# Fitting a minibinder to a viral dUTPase

The surface this binder covers is an exposed β-strand edge, flanked by small hydrophobic patches and loops rich in charged residues. It belongs to the deoxyuridine 5'-triphosphate nucleotidohydrolase (dUTPase) of Paramecium bursaria Chlorella virus 1.

Target sequence: MSSLLVKKLVESATTPMRGSEGAAGYDISSVEDVVVPAMGRIAVSTGISIRVPNGTYGRIAPRSGLAYKYGIDVLAGVIDSDYRGELKAILYNTTERDYIIKKGDRIAQLILEQIVTPDVAVVLELEDTARGGGGFGSTGI

Starting binder, 67 residues: GAEELVDRLMRLVERAADARGRGEPLDEALFREMEEVARELRERRDPDYELDLRFSNGDYRIRIRRR

Co-folded model of the target and the binder:
């Protein structure tokens, strides 16, 4: 699998890093001081662009500490493999208190996920399975 | 310098955000101080900073990016 390539768009940008050998994501940091309004959202700039490894896409995911302690979630976050624009985290504040981001704060994490993107074939019928049209645990209980 | 003004502004913003989160009434002295620091920061016209600083009727919008 090829490397995650990172271009710093400004010298003050922080390079994505995994916090440990077992971390699923690379910490991504704000390049700016900005307020995420109470009950609102804002796109926060990172000052970097990336190229994900072949066969993957990037997913910008929330940091559990920010979500639990401060109610900060991430909206959208799909980074297509051919996207070369500045990476931005769309943060949503679920609380009635403004959340203050300072330059360098770790605001989200980047997860690289393997995917397949086969051609779409439209059919008249699908084969039957044991599950059939069932979902929500219909075969397990 | 500009960095010191940014630090001071962000500390004032923290105080305003905390008070607003507690449902406290508008502190006019606090917002006046925020506006003063923001004006001073803008008047420096420091080329290393992009600023979006807005204050209106007890509300504020803050975005500061270093180039």
């Amino acid at each position: 699998m090829s490397s995650l390539l990172v271009k710093k768009l400004v010298e003050s940008a922080t390079t994505p890093m995994r916090g440990s050998e077992g971390a699923a994501g690379y910490d991504i940091s704000s390049v700016e001081d900005v307020v995420v309004p109470a009950m609102g959202r804002i796109a926060v700039s990172t000052g970097i662009s990336i190229r994900v490894p072949n066969g993957t896409y990037g997913r910008i995911a929330p940091r559990s500490g920010l979500a639990y302690k401060y109610g900060i979630d991430v909206l959208a976050g799909v980074i297509d493999s051919d996207y070369r624009g500045e990476l931005k985290a769309i943060l949503y504040n679920t609380t009635e208190r403004d959340y203050i981001i300072k330059k360098g704060d770790r605001i989200a994490q980047l997860i690289l996920e393997q995917i397949v993107t086969p051609d779409v074939a439209v059919v008249l019928e699908l084969e039957d399975t044991a599950r059939g049209g069932g979902g929500f645990g219909s075969t397990g209980i | 310098g500009a960095e010191e003004l940014v630090d001071r502004l962000m500390r004032l913003v923290e105080r305003a955000a905390d008070a607003r989160g507690r449902g406290e009434p508008l502190d006019e002295a606090l917002f006046r101080e925020m506006e003063e620091v923001a004006r001073e920061l803008r008047e420096r016209r420091d080329p290393d900073y992009e600023l979006d600083l807005r204050f209106s009727n007890g509300d504020y919008r803050i975005r500061i990016r270093r180039r």

The binder's second strand pairs with that edge, its I62 and I64 making backbone hydrogen bonds to target V35 and D33. Alongside, the binder's first helix lies against target D98, I100 and K102. All structures and binding effects described here are computed predictions, not experimental measurements.

## Trial 1: E35K

What follows from E35K, a charge reversal in the binder's second helix?

Prediction: The substitution is predicted to be neutral. Neither glutamate nor lysine keeps a steady contact with the target, so the charge here probably matters little. The starting design remains the running best.

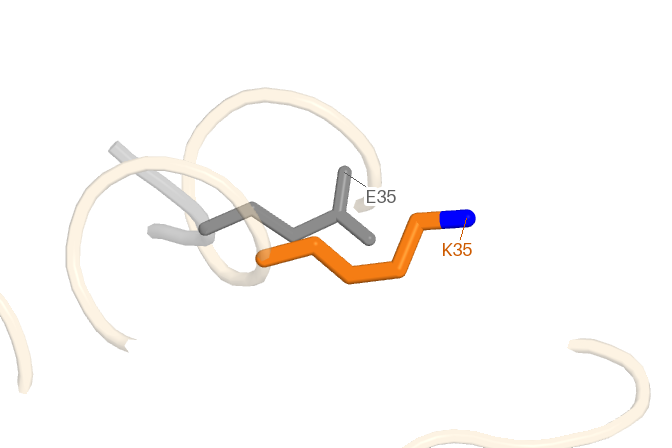
E35K, with no target residue near enough to draw; close-ups show the old side chain in gray, the new in orange and target residues in blue. Only one of the repeated predictions is pictured each time, with dashes for its possible hydrogen bonds; only those that persist from model to model count as bonds in the text.

## Trial 2: L26I

Does L26I, which moves a side-chain branch closer to the backbone in a binder loop, make a difference?

Prediction: L26I is predicted to be beneficial and joins the running best. Neither residue touches the target consistently, so the contacts do not explain the gain.

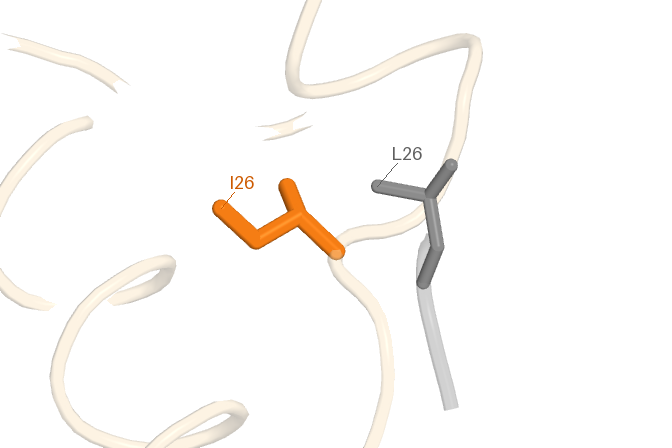
L26I, with no target residue within drawing distance.

## Trial 3: F31Y

How does the design respond when F31Y adds a hydroxyl group in its second helix?

Prediction: The effect is expected to be neutral, and the binder keeps F31. Neither ring engages the target steadily, leaving the hydroxyl without a lasting partner there.

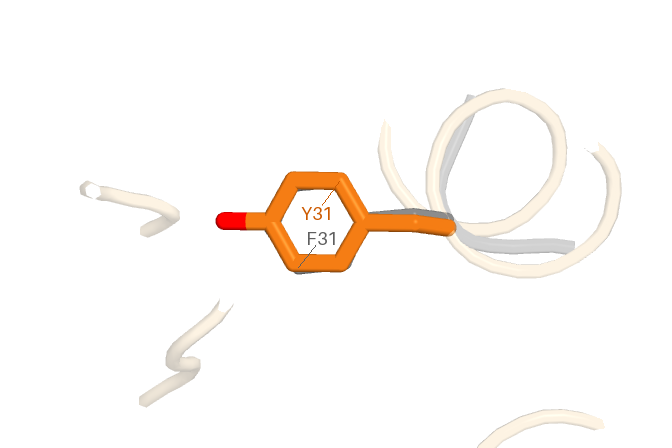
F31Y, with no target residue close enough to appear.

## Trial 4: R45Y

What happens when R45Y trades a positive charge for an aromatic ring in a binder loop?

Prediction: This trade is predicted to be neutral and is not kept. Neither side chain has a stable target contact. Elsewhere, binder R66 loses its salt bridge to target D33 and its packing against target K103, apparently at little cost.

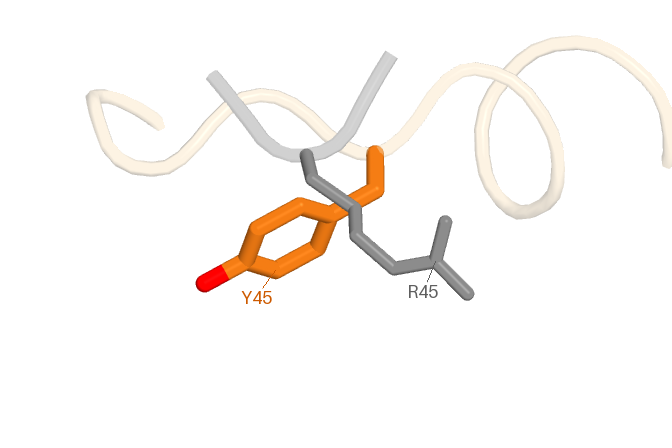
R45Y, too far from the target for any of its residues to be drawn.

## Trial 5: R63I

What does R63I do by placing a branched hydrophobic residue in the binder's second strand?

Prediction: It is predicted to be deleterious, so R63 stays. The arginine lies against target E32, V34 and I42, forms a salt bridge with E32 and hydrogen-bonds to the backbone of target A43. Isoleucine preserves the packing but can make neither polar interaction, which probably explains the decline. Binder R66 also loses contact with target K103.

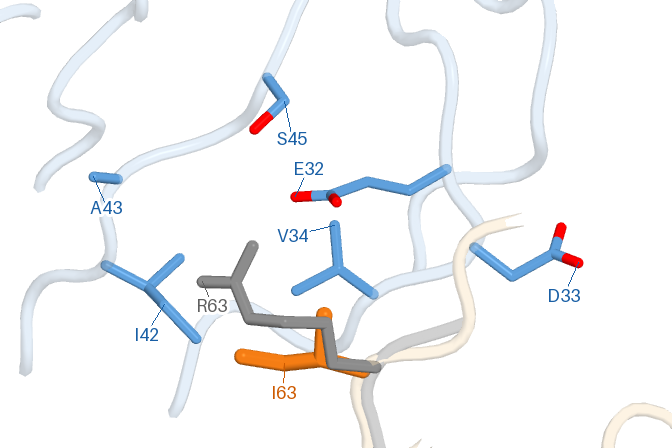
R63I beside target E32, V34, I42 and A43.

## Trial 6: R63F

How does a flat aromatic ring, introduced by R63F, fare at the same position?

Prediction: R63F is predicted to be strongly deleterious and is discarded. The binder can no longer be placed reliably on the target, so its new contacts are unknown. Phenylalanine lacks the charged, hydrogen-bonding tip that served target E32 and A43, a likely part of the problem.

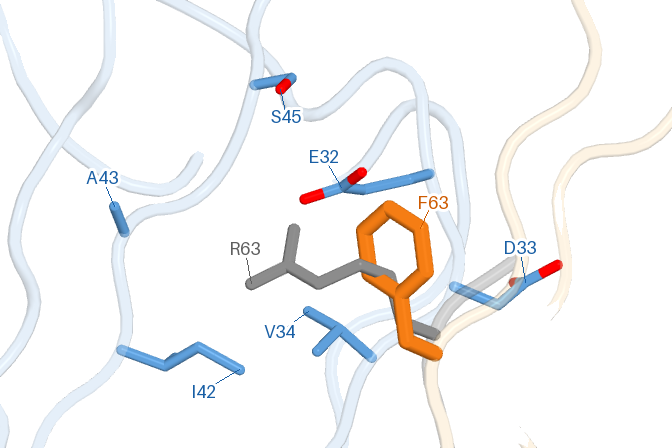
R63F with target E32, V34, I42 and A43.

## Trial 7: A17N

What is the effect of A17N, which puts a larger, polar residue in the binder's first helix?

Prediction: A strongly deleterious effect is predicted, and A17 is retained. Alanine only grazes target R97, D98 and I100. Asparagine presses against D98 and I100 and hydrogen-bonds to the D98 backbone, while binder Y60 loses its packing on target V35. The added bulk may shift the helix and disturb the neighbouring strand.

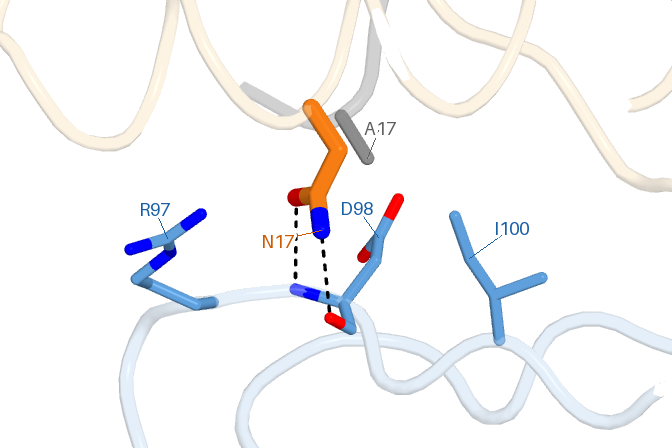
A17N next to target R97, D98 and I100.

## Trial 8: G21Q

One helical turn further along the binder, what comes of adding a side chain with G21Q?

Prediction: The addition is predicted to be neutral and is left out. Glutamine rests against target R97, which glycine hardly reaches. Binder E14 gains a salt bridge to R97, binder A17 packs against it, and binder R65 hydrogen-bonds to target S45. However, binder I62 loses its packing with target V35, which may offset those gains.

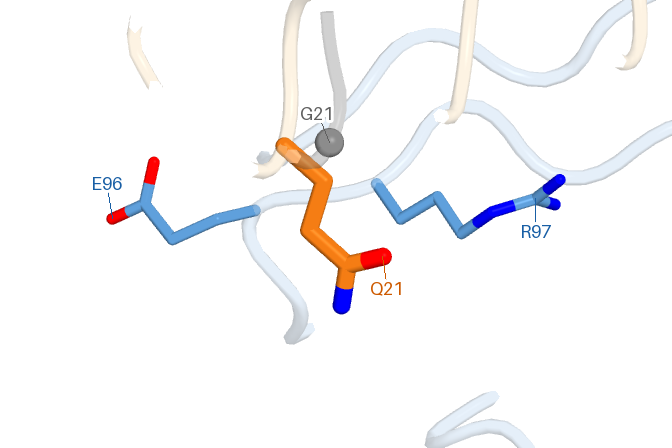
G21Q near target E96 and R97.

## Trial 9: R67E

Does reversing the charge of the binder's C-terminal residue, R67E, matter?

Prediction: The reversal is predicted to be neutral, leaving R67 in place. Both residues merely brush target V10 and S12, neither of which is charged. The salt bridge from binder R66 to target D33 again disappears without an evident penalty.

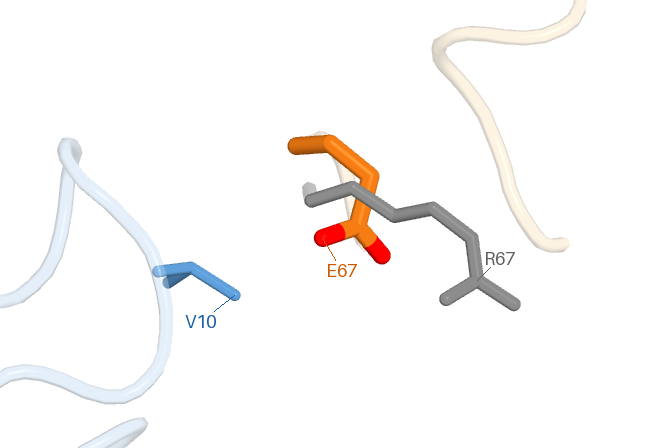
R67E beside target V10.

## Trial 10: R65H

How does R65H, a shorter and mostly uncharged replacement, affect the binder's second strand?

Prediction: The computed outcome is neutral, and the running best stands. Arginine's salt bridge with target E86 is lost, while histidine packs against target V31 and E32. Binder V13 also loses contact with target I100. The salt bridge thus appears dispensable, perhaps because the ring's packing compensates.

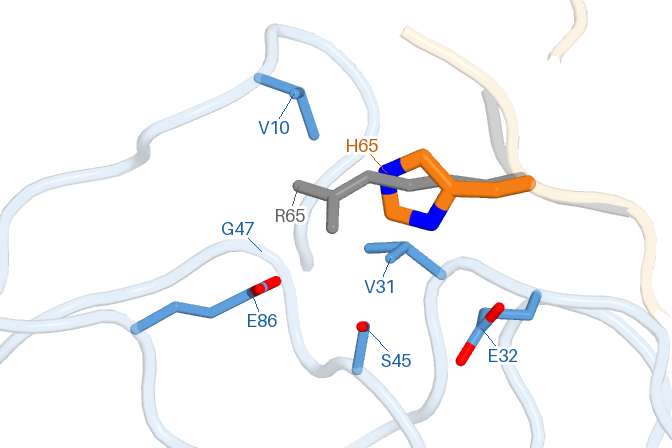
R65H among target V31, E32, S45 and E86.

## Trial 11: R63M

What results from R63M, which keeps a long, flexible side chain on the binder strand but removes its charge?

Prediction: Methionine is predicted to be strongly deleterious and is not adopted. No dependable bound arrangement emerges. Isoleucine, phenylalanine and methionine all lack arginine's polar tip, suggesting that hydrophobic packing alone is insufficient here. The contacts do not reveal why isoleucine suffers least.

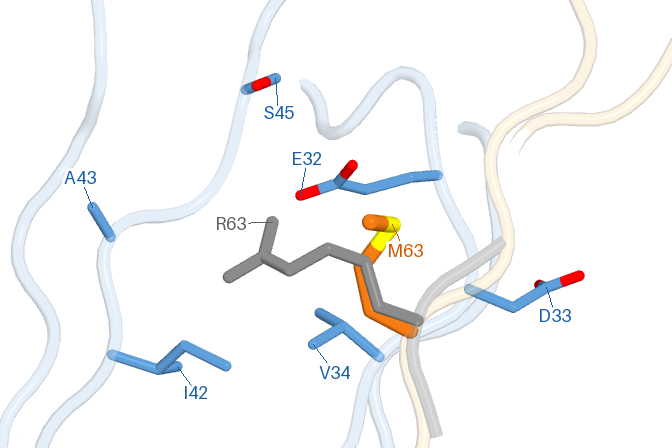
R63M alongside target E32, V34, I42 and A43.

## Trial 12: A17L

How does the binder's first helix take a larger nonpolar residue, A17L?

Prediction: A17L is predicted to be strongly deleterious, so alanine remains. Leucine packs against target D98 and I100, which alanine only skims. Since polar asparagine and nonpolar leucine both fare badly, size is the likely cause: the helix seems to need a close approach here.

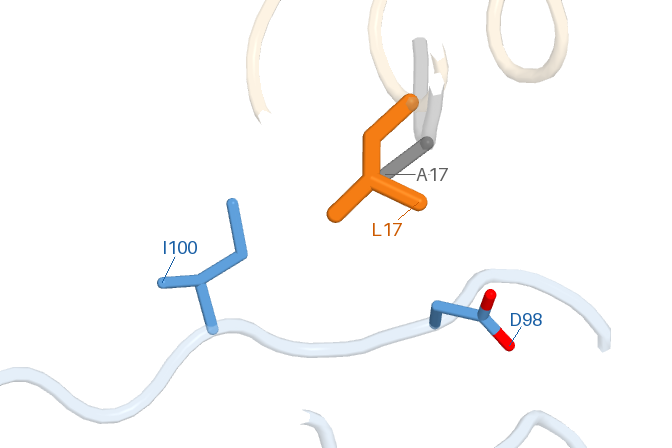
A17L facing target D98 and I100.

## Trial 13: R67F

What changes when R67F ends the binder with an aromatic residue?

Prediction: The substitution is predicted to be neutral and is not carried forward. Phenylalanine turns a glancing contact with target V10 into packing, while binder R66 loses its salt bridge to target D33. Together with R67E, this suggests that the terminal side chain contributes little.

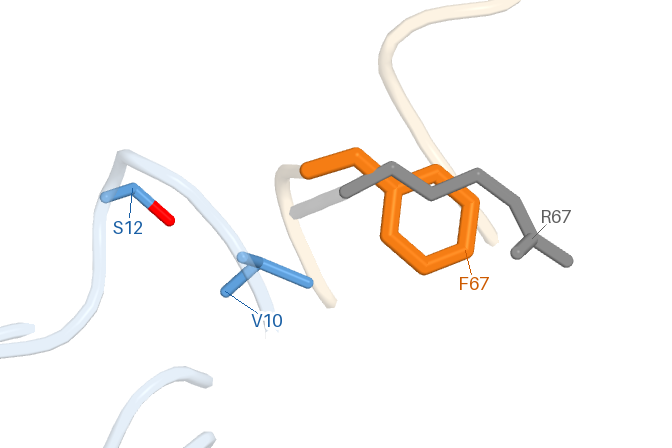
R67F near target V10 and S12.

## Trial 14: M10W

What does the bulky indole of M10W do in the binder's first helix?

Prediction: M10W is predicted to be beneficial and enters the running best. Methionine touches target D33 and K102. Tryptophan extends that packing to target V34, V35 and I100 and donates a hydrogen bond to D33. Binder E14 and A17 also engage target R97, and binder Y60 packs against target D98.

These gains seem to outweigh the loss of binder I62's packing with target V35, and of the salt bridges from binder R65 and R66 to target E86 and D33.

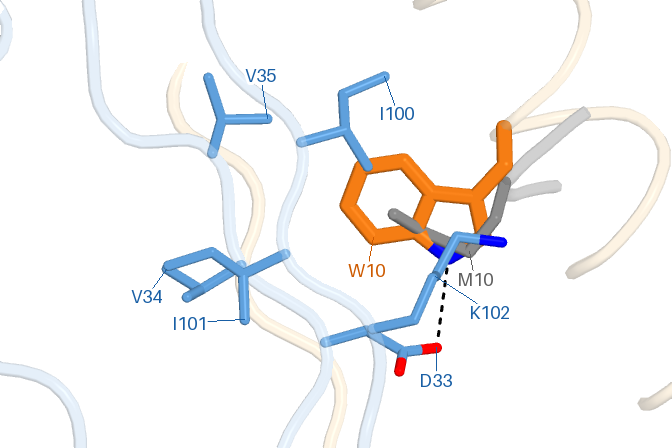
M10W with target D33, V34, V35, I100 and K102.

## Trial 15: W10L

How does W10L, with a compact aliphatic side chain, compare with the tryptophan design?

Prediction: Leucine is predicted to be beneficial and replaces tryptophan in the running best. It gives up the hydrogen bond and packs only against target D33, but binder I62 regains its packing on target V35, and the salt bridges of binder R65 and R66 return. Leucine, a good helix former, may fill this space without crowding the adjacent strand.

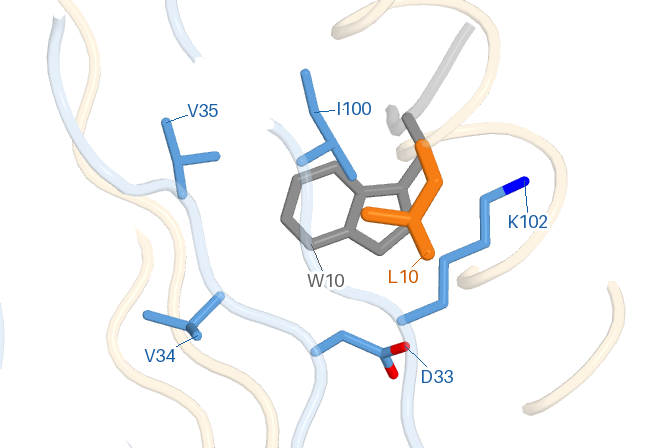
W10L beside target D33, V35, I100 and K102.

## Trial 16: R66Y

What follows when R66Y puts tyrosine near the end of the binder's second strand?

Prediction: The change is predicted to be beneficial and is kept. Arginine forms a salt bridge with target D33 but sits close to the like charge of target K103. Tyrosine packs against both and hydrogen-bonds to D33, presumably relieving the repulsion.

Its backbone also bonds to target S12 and the backbone of target V31, while binder R67 gains a backbone bond with S12. This longer pairing may contribute, although binder Y60 and R65 lose packing with target D98 and E32, respectively.

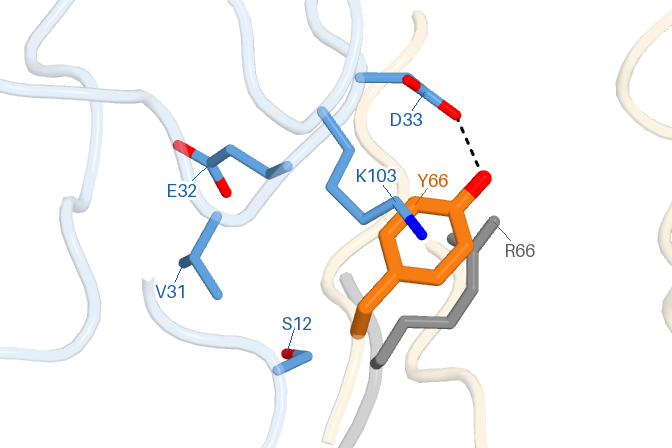
R66Y among target S12, V31, D33 and K103.

## What the target wants from a binder

The overall best design carries M10L/L26I/R66Y. It is predicted to be far better than the start, and its interface is modelled with confidence.

Final sequence: GAEELVDRLLRLVERAADARGRGEPIDEALFREMEEVARELRERRDPDYELDLRFSNGDYRIRIRYR

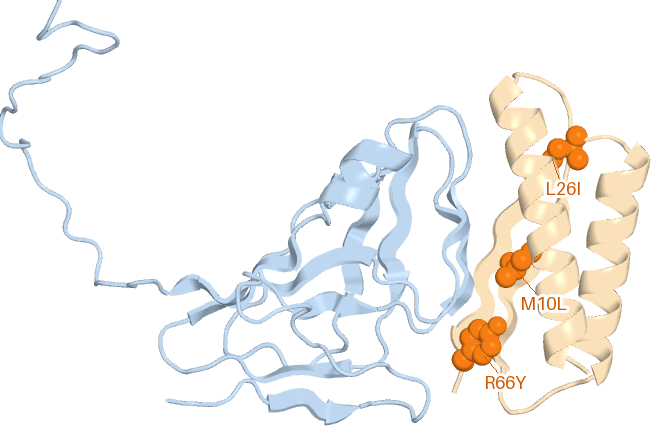
The final complex, with the target in pale blue, the binder in pale orange and the M10L/L26I/R66Y side chains as orange spheres.

The predictions favor a binder strand that pairs along target V31 to V35 through the backbones of binder positions 62, 64 and 66, and continues to target S12. Binder Y60 and I62 cover target V35. Position 63 prefers arginine, which combines packing with polar bonds to target E32 and A43. Position 66 prefers tyrosine, an uncharged hydrogen-bond donor between target D33 and K103.

On the binder's first helix, the favored choices are leucine at position 10 and a small alanine at 17. In the final model, binder V13 covers target I100, binder E14 and D18 pair with target R97, and binder R20 pairs with target D98, though none of these binder residues is varied. Isoleucine is favored at binder position 26 for reasons the contacts leave open, and the substitutions tried at 21, 31, 35, 45, 65 and 67 make little difference.

The predictions argue against hydrophobic replacements for binder R63, against added bulk at binder A17, and against choosing a side chain for its own contacts without checking what its neighbours lose.